Biochemist: What surface does this minibinder cover on its target, an adhesin from Enterobacterales?

The target sequence is MLAGIILPGKKVPNVSTGIISESVAFSTKQLDKKFKHAADFDVTTTRKNGDTIAEYQTAIKSHLDNKTTYEHGTYLLVPESKVFFNPQTNNVVVVDKSGNFVSGWKLDPQTKQYENFINNGTLR

The starting binder is MNNFEDFDEDEINSKYSKRFDEVDEKIYEELKELEKSGGLSREEIRKIYQKYYNELFKEIKKQQ

Predicted complex (target, then binder):
Amino acid sequence: MLAGIILPGKKVPNVSTGIISESVAFSTKQLDKKFKHAADFDVTTTRKNGDTIAEYQTAIKSHLDNKTTYEHGTYLLVPESKVFFNPQTNNVVVVDKSGNFVSGWKLDPQTKQYENFINNGTLR
Amino acid sequence: MNNFEDFDEDEINSKYSKRFDEVDEKIYEELKELEKSGGLSREEIRKIYQKYYNELFKEIKKQQ
């Protein structure tokens, strides 16, 4: 049975579910703290509760599992962190060295921050 | 580790963005000089950025 598909006998769609999101630990406390960025990931509700925090977590997992998302650089506020960047959306998701979700947001390509990140992998 | 957790990405990208841009200019000059001696690995470049950013974080924190 294909994941996410009700129809029997169908293969999983060409979109991979991504192994990266399965290796990332999400805490409700951190998702709550960073919910201010949820709109960057198309979670448009302003109401914060258990259901909308779960929607945010799902949106972050979708970013991590998106086939155009790739690992690039480090968020220098969190040493040894990994950054997962999607060049189609300009979204980043940051995971610390222990595998915990830290944050995610949309980069502004008109900033020095974006230029540094793209060129050197040094996110701030 | 300093108290980097006291700052979040919004503060870095708005309130302190200009100060970080100024530090980036100093970093670019250092990288240019080191490149004359031979190429730098990505790890070496990251360590240089981390050094300068750590110092700037300390300075900003001290003024709060």

Structural biologist: Its two helices and opening loop cover a leucine-bearing target loop and nearby polar and positively charged side chains. All structures and binding effects here are computed predictions, not experimental measurements.

Biochemist: Each trial mutates the baseline, the best binder so far. First comes glutamate in place of Gln63, in helix 2, with no stable target contact. This would impair recognition: true?

Structural biologist: Not true; predicted recognition improves, and the mutation joins the baseline. Glutamate makes no stable contact either, so the interface doesn't explain the gain.

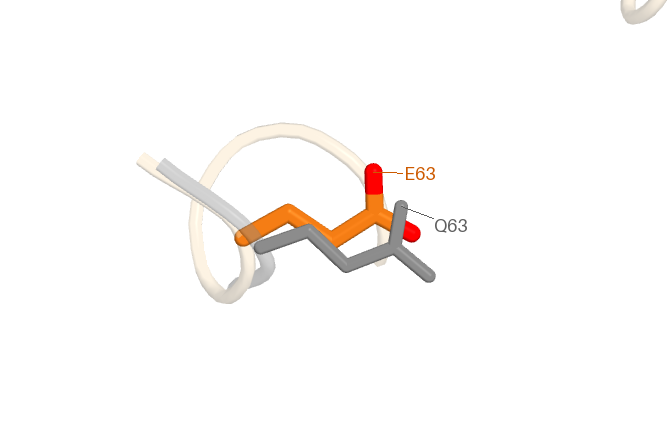
Glutamate (orange) stands in place of Gln63 (gray), with no target residue (otherwise blue) near enough to draw. Each close-up shows one of several predicted models, with close polar atoms joined by dashes; the text follows the consensus of the predictions, so the two can differ.

Biochemist: Take arginine in place of Met1, valine in place of Ile45 and methionine in place of Tyr49. Met1 has no regular partner; in helix 2, Ile45 touches target Asn120, while Tyr49 hydrogen-bonds to it and touches target Thr122. Does binding match, exceed or fall short of the baseline's?

Structural biologist: It is predicted to fall far short, with no reliable binding mode. Weaker helix 2 packing is plausible, but no mutation is isolated.

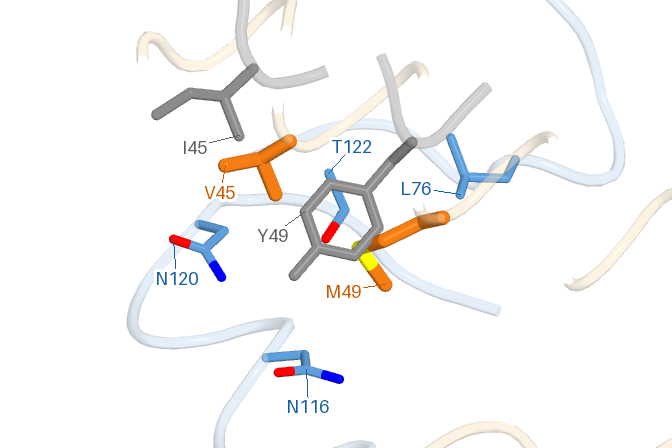
Methionine in place of Tyr49 and valine in place of Ile45 appear with target Asn120 and Thr122.

Biochemist: Consider isoleucine in place of Phe4, tryptophan in place of Asp24 and tyrosine in place of Ile45. Phe4 touches target Val78, and Ile45 target Asn120. Asp24, in helix 1, hydrogen-bonds to target Asn116 and salt-bridges target Arg124. Is affinity lost?

Structural biologist: Yes, predicted affinity drops sharply, and the binder's placement becomes uncertain. Burdening a salt-bridge site with a bulky ring could contribute, as could the other mutations.

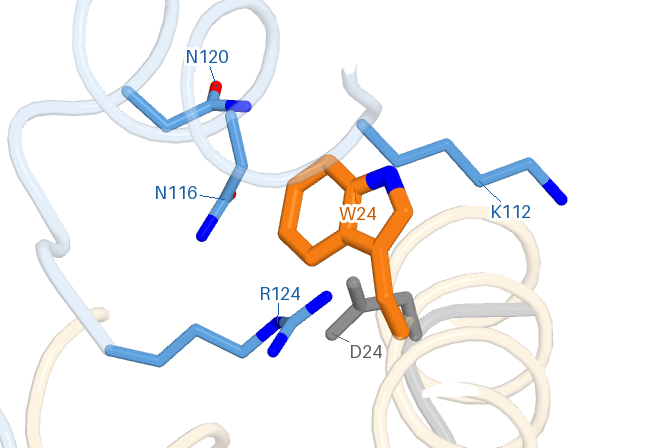
Tryptophan in place of Asp24 is shown with target Asn116 and Arg124.

Biochemist: Gln50, in helix 2, rests against target Leu76 and hydrogen-bonds to its backbone. With glutamate in its place, is binding more or less avid?

Structural biologist: Less avid, as modelled. Glutamate only grazes target Thr74 and Leu76, and binder Asn13 loses its hydrogen bond to target Gln113. The backbone may need the amide's hydrogen-bond donor, which glutamate lacks.

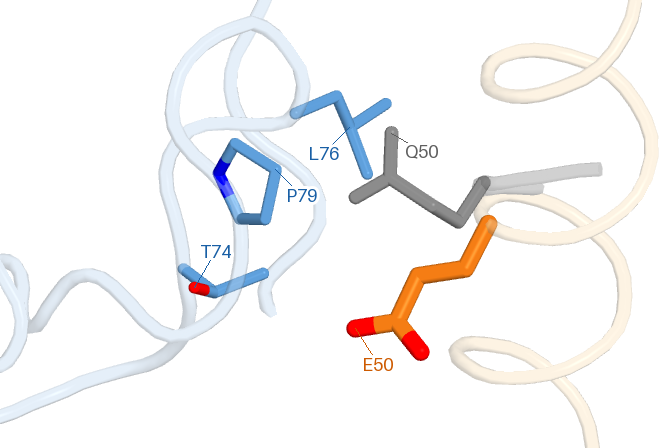
Glutamate in place of Gln50 appears with target Thr74 and Leu76.

Biochemist: Does lysine in place of Glu5, a loop residue brushing target Lys33, weaken or strengthen association?

Structural biologist: It weakens the predicted association. That glancing contact persists, and binder Asp10 gains packing against target Lys36. Repulsion between lysines is a possible cause.

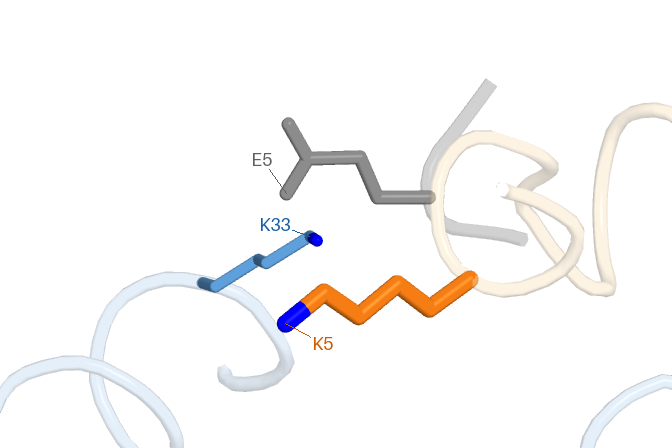
Lysine in place of Glu5 is drawn with target Lys33.

Biochemist: Serine in place of Arg46, which leans from helix 2 onto target Thr122, would impair recognition. True?

Structural biologist: True, in the prediction. Serine scarcely reaches target Leu76, and binder Gln50 stops packing there. Serine is probably too short to support this edge.

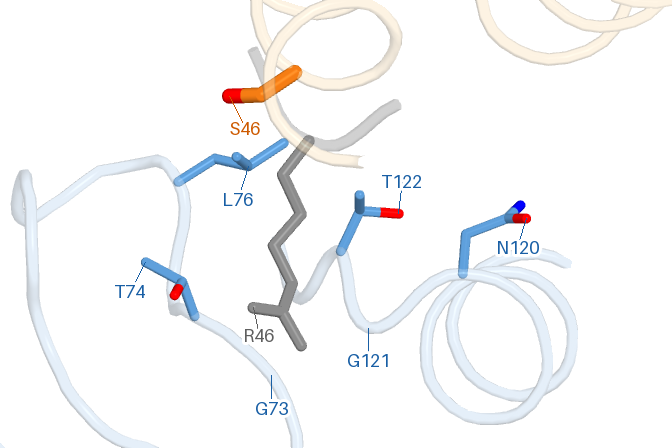
Serine in place of Arg46 appears with target Leu76 and Thr122.

Biochemist: With glycine in place of Asp24, the partner of target Asn116 and Arg124, is baseline binding retained, exceeded or missed?

Structural biologist: Missed by far, as computed; no dependable complex emerges. Glycine removes the carboxylate and may also loosen helix 1.

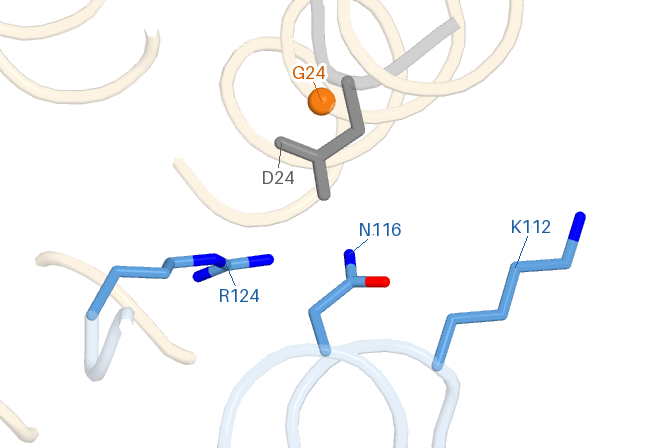
Glycine in place of Asp24 is shown with target Asn116 and Arg124.

Biochemist: Helix 1 now gets tyrosine in place of Phe20, asparagine in place of Asp24 and lysine in place of Glu25. On the target, the originals respectively touch Arg124, bond to Asn116 and Arg124, and graze Lys112. Does this variant lose affinity?

Structural biologist: Yes, a large loss is predicted, with no trustworthy placement. Removing two acids beside positive target residues is a likely cause, though the mutations' effects can't be separated.

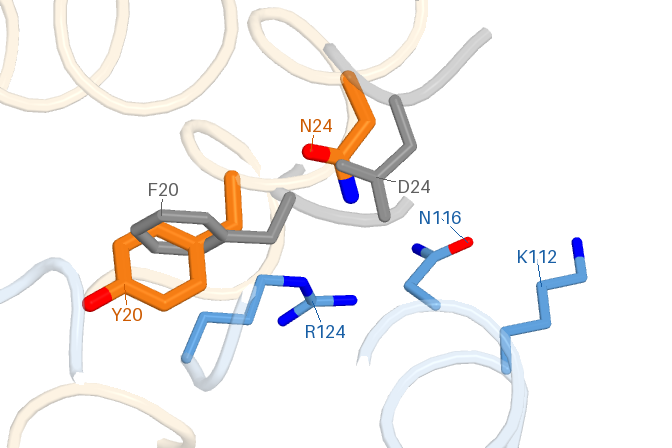
Asparagine in place of Asp24 and tyrosine in place of Phe20 appear with target Lys112, Asn116 and Arg124.

Biochemist: With threonine in place of Phe20, which lies against target Arg124, does the binder hold more or less avidly?

Structural biologist: Less avidly, the prediction suggests, although threonine keeps that contact and adds a hydrogen bond. A larger nonpolar side chain may cover the arginine better.

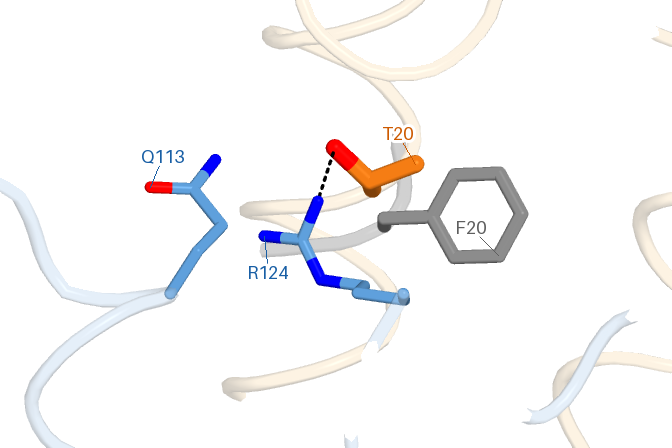
Threonine in place of Phe20 is drawn with target Gln113 and Arg124.

Biochemist: Next are leucine in place of Phe4, lysine in place of Glu9 and glutamine in place of Glu25. Phe4 touches target Val78, and Glu25 skims target Lys112. Glu9, in helix 1, salt-bridges the target's Lys34, hydrogen-bonds to its His37 and Ser103, and touches its Trp105. Weaker or stronger association?

Structural biologist: Weaker, as modelled. Leucine grazes target Leu77, lysine keeps only target Trp105, and glutamine has no stable partner. Binder Asp24 also loses its bond to target Asn116. The charge reversal may contribute, but isn't tested alone.

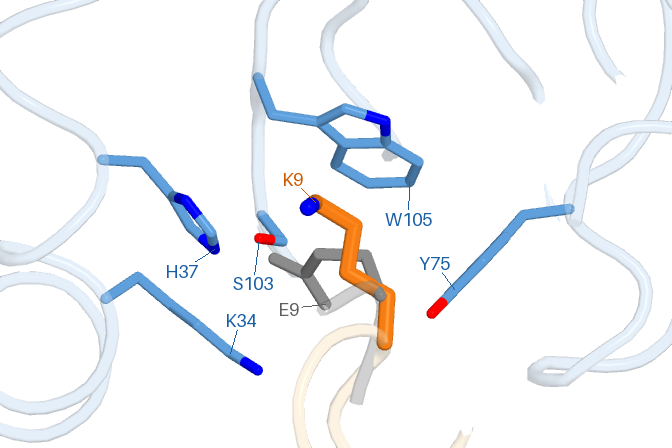
Lysine in place of Glu9 appears with target Lys34, His37 and Trp105.

Biochemist: Histidine in place of Asp10, which salt-bridges target Lys36 from helix 1, would impair recognition. True?

Structural biologist: True, predicted recognition suffers badly, leaving no convincing arrangement. A mostly neutral histidine presumably cannot replace that charge pair.

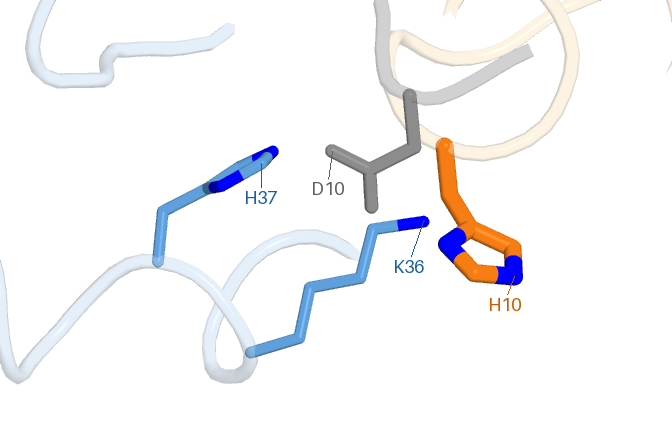
Histidine in place of Asp10 is shown with target Lys36 and His37.

Biochemist: Put lysine in place of Asp24, which bonds to target Asn116 and Arg124. Does binding equal, surpass or trail the baseline's?

Structural biologist: Computed binding trails far behind, without a settled orientation. Lysine probably repels the arginine; since glycine also fares badly, the acid itself seems important.

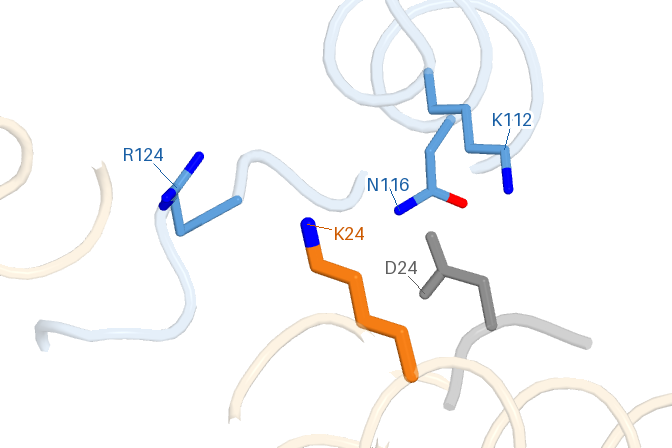
Lysine in place of Asp24 appears with target Asn116 and Arg124.

Biochemist: Tyr53, in helix 2, contacts target Leu76 and Arg124, hydrogen-bonding to the latter. Does leucine in its place cost affinity?

Structural biologist: Yes, a steep loss is expected, and the binder cannot be reliably placed. Tyrosine's ring and hydroxyl probably span nonpolar and charged surfaces as leucine cannot.

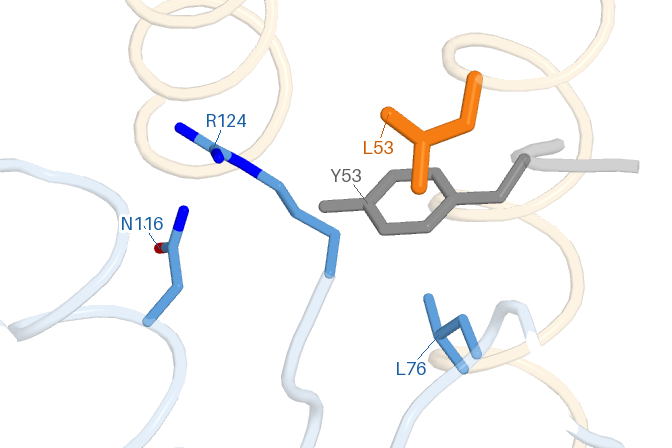
Leucine in place of Tyr53 is drawn with target Leu76 and Arg124.

Biochemist: Take glutamine in place of Asn13, leucine in place of Phe20 and tryptophan in place of Tyr49. Asn13, in helix 1, hydrogen-bonds to target Gln113, Phe20 touches target Arg124, and Tyr49 engages target Asn120 and Thr122. More or less avid binding?

Structural biologist: More avid, by prediction, so all three enter the baseline. Glutamine hydrogen-bonds to target Tyr75 and touches target Leu77, leucine keeps target Arg124, and tryptophan spreads over target Leu76, Asn116 and Thr122.

The binder shifts: its Glu9 gains packing against target Tyr75 and Leu77, and its Asp10 a salt bridge to target Lys34. Its Phe4, Asp8 and Glu9 lose links to target Val78, Lys36 and His37, respectively. Broader nonpolar packing may explain the gain, but no single mutation can be credited.

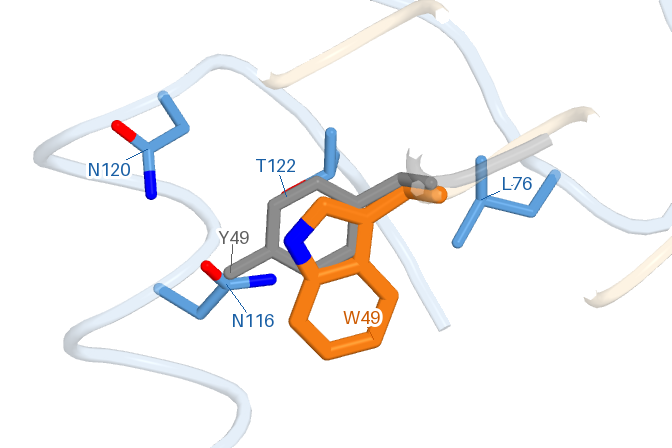
Tryptophan in place of Tyr49 appears with target Leu76, Asn116 and Thr122.

Biochemist: Does tyrosine in place of Glu11, a helix 1 residue without lasting target contact, weaken or strengthen association?

Structural biologist: It weakens modelled association. Tyrosine finds no partner either, and binder Gln50 loses its packing against target Leu76, so the effect may be indirect.

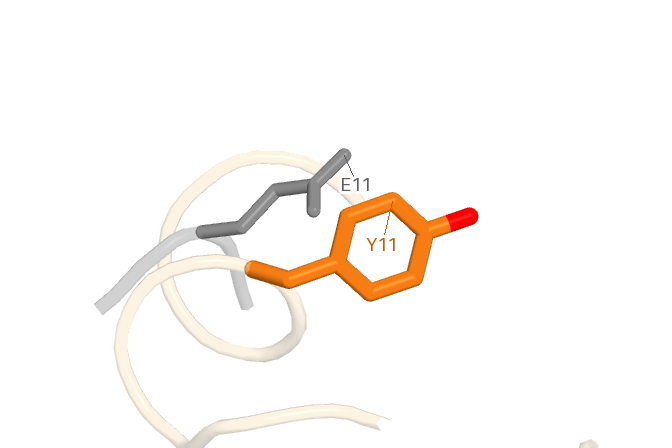
Tyrosine stands in place of Glu11, with no target residue near enough to draw.

Biochemist: Leucine in place of Phe57, which meets target Leu77 from helix 2, would impair recognition. True?

Structural biologist: Not true; predicted recognition improves greatly, and the mutation is carried forward. Leucine contacts both target Leu77 and Pro79, suggesting that its branched shape fits this loop better than a flat ring.

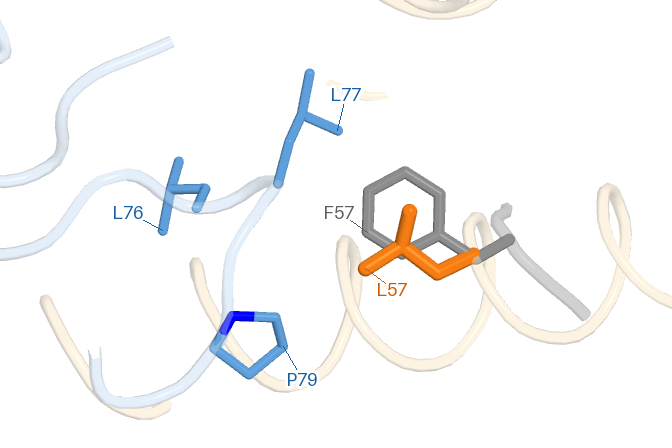
Leucine in place of Phe57 is shown with target Leu77 and Pro79.

Biochemist: Consider proline in place of each of Glu9, Asp21 and Gly39. Glu9 now bonds to target Lys34 and Tyr75 and touches target Leu77 and Val78. Asp21, in helix 1, salt-bridges target Arg124; Gly39, in a loop, has no stable contact. Does binding match, exceed or fall short of the baseline's?

Structural biologist: Predicted binding roughly matches it, and the baseline stays unchanged. Binder Pro9 rests on target Tyr75 and Leu77, Pro21 grazes target Arg124, and Pro39 remains unengaged. The two lost salt bridges seem dispensable in this combination.

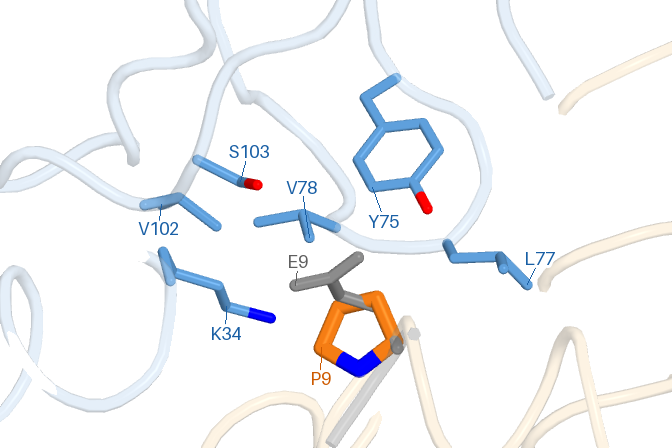
Proline in place of Glu9 appears with target Lys34, Tyr75 and Leu77.

Biochemist: Now take histidine in place of Glu9, aspartate in place of Arg46 and arginine in place of Leu57. Glu9 has those same partners, Arg46 engages target Asn120 and Thr122, and Leu57 touches target Leu77 and Pro79. Is affinity lost?

Structural biologist: Yes, heavily, in the prediction. Histidine touches target Trp105, aspartate has no lasting contact, and arginine touches target Pro79 and bonds to target Leu76's backbone. Binder Gln50 loses its hold on that leucine, while binder Gln13 gains a bond to target Arg124. Disturbed helix 2 packing may be responsible, though no mutation is isolated.

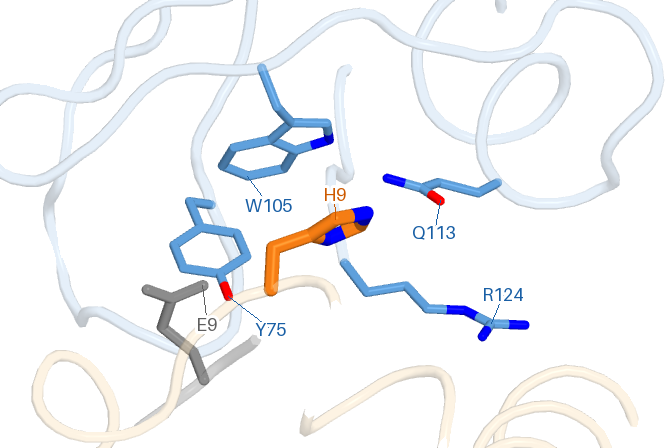
Histidine in place of Glu9 appears with target Tyr75 and Trp105, the old binder overlaid on the new pose.

Biochemist: Which design is best overall?

Structural biologist: The one carrying Gln13, Leu20, Trp49, Leu57 and Glu63, predicted to bind far better than the start.

Its sequence is MNNFEDFDEDEIQSKYSKRLDEVDEKIYEELKELEKSGGLSREEIRKIWQKYYNELLKEIKKEQ

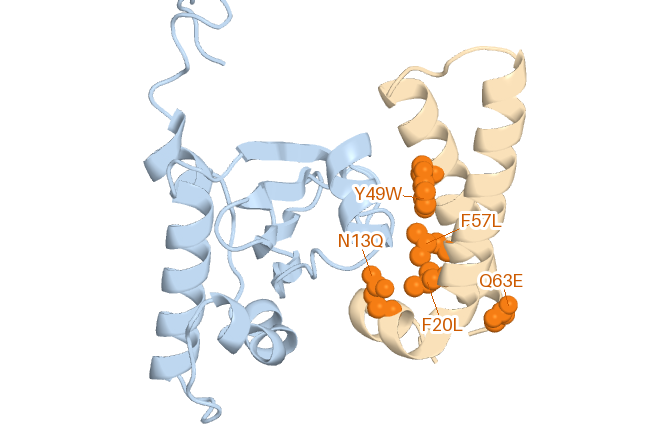
The final complex shows the target in pale blue, the binder in pale orange and the mutated side chains as orange spheres.

Biochemist: What does this target want from a binder?

Structural biologist: The predictions favor acids at binder positions 10 and 24, the first facing target Lys34 and Lys36, the second target Arg124. Along helix 2, they favor a long arginine at 46, glutamine at 50 for the backbone hydrogen bond, tyrosine at 53 spanning target Leu76 and Arg124, and leucine at 57 against target Leu77 and Pro79. Binder Gln13, nonpolar Leu20 and aromatic Trp49 are supported as a group, and Glu63 helps for unclear reasons.

They argue against removing either key acid, shrinking binder Arg46 or Tyr53, making position 50 acidic, or putting threonine at 20. Even lysine at 5 and tyrosine at 11, with little or no target contact, carry a predicted cost.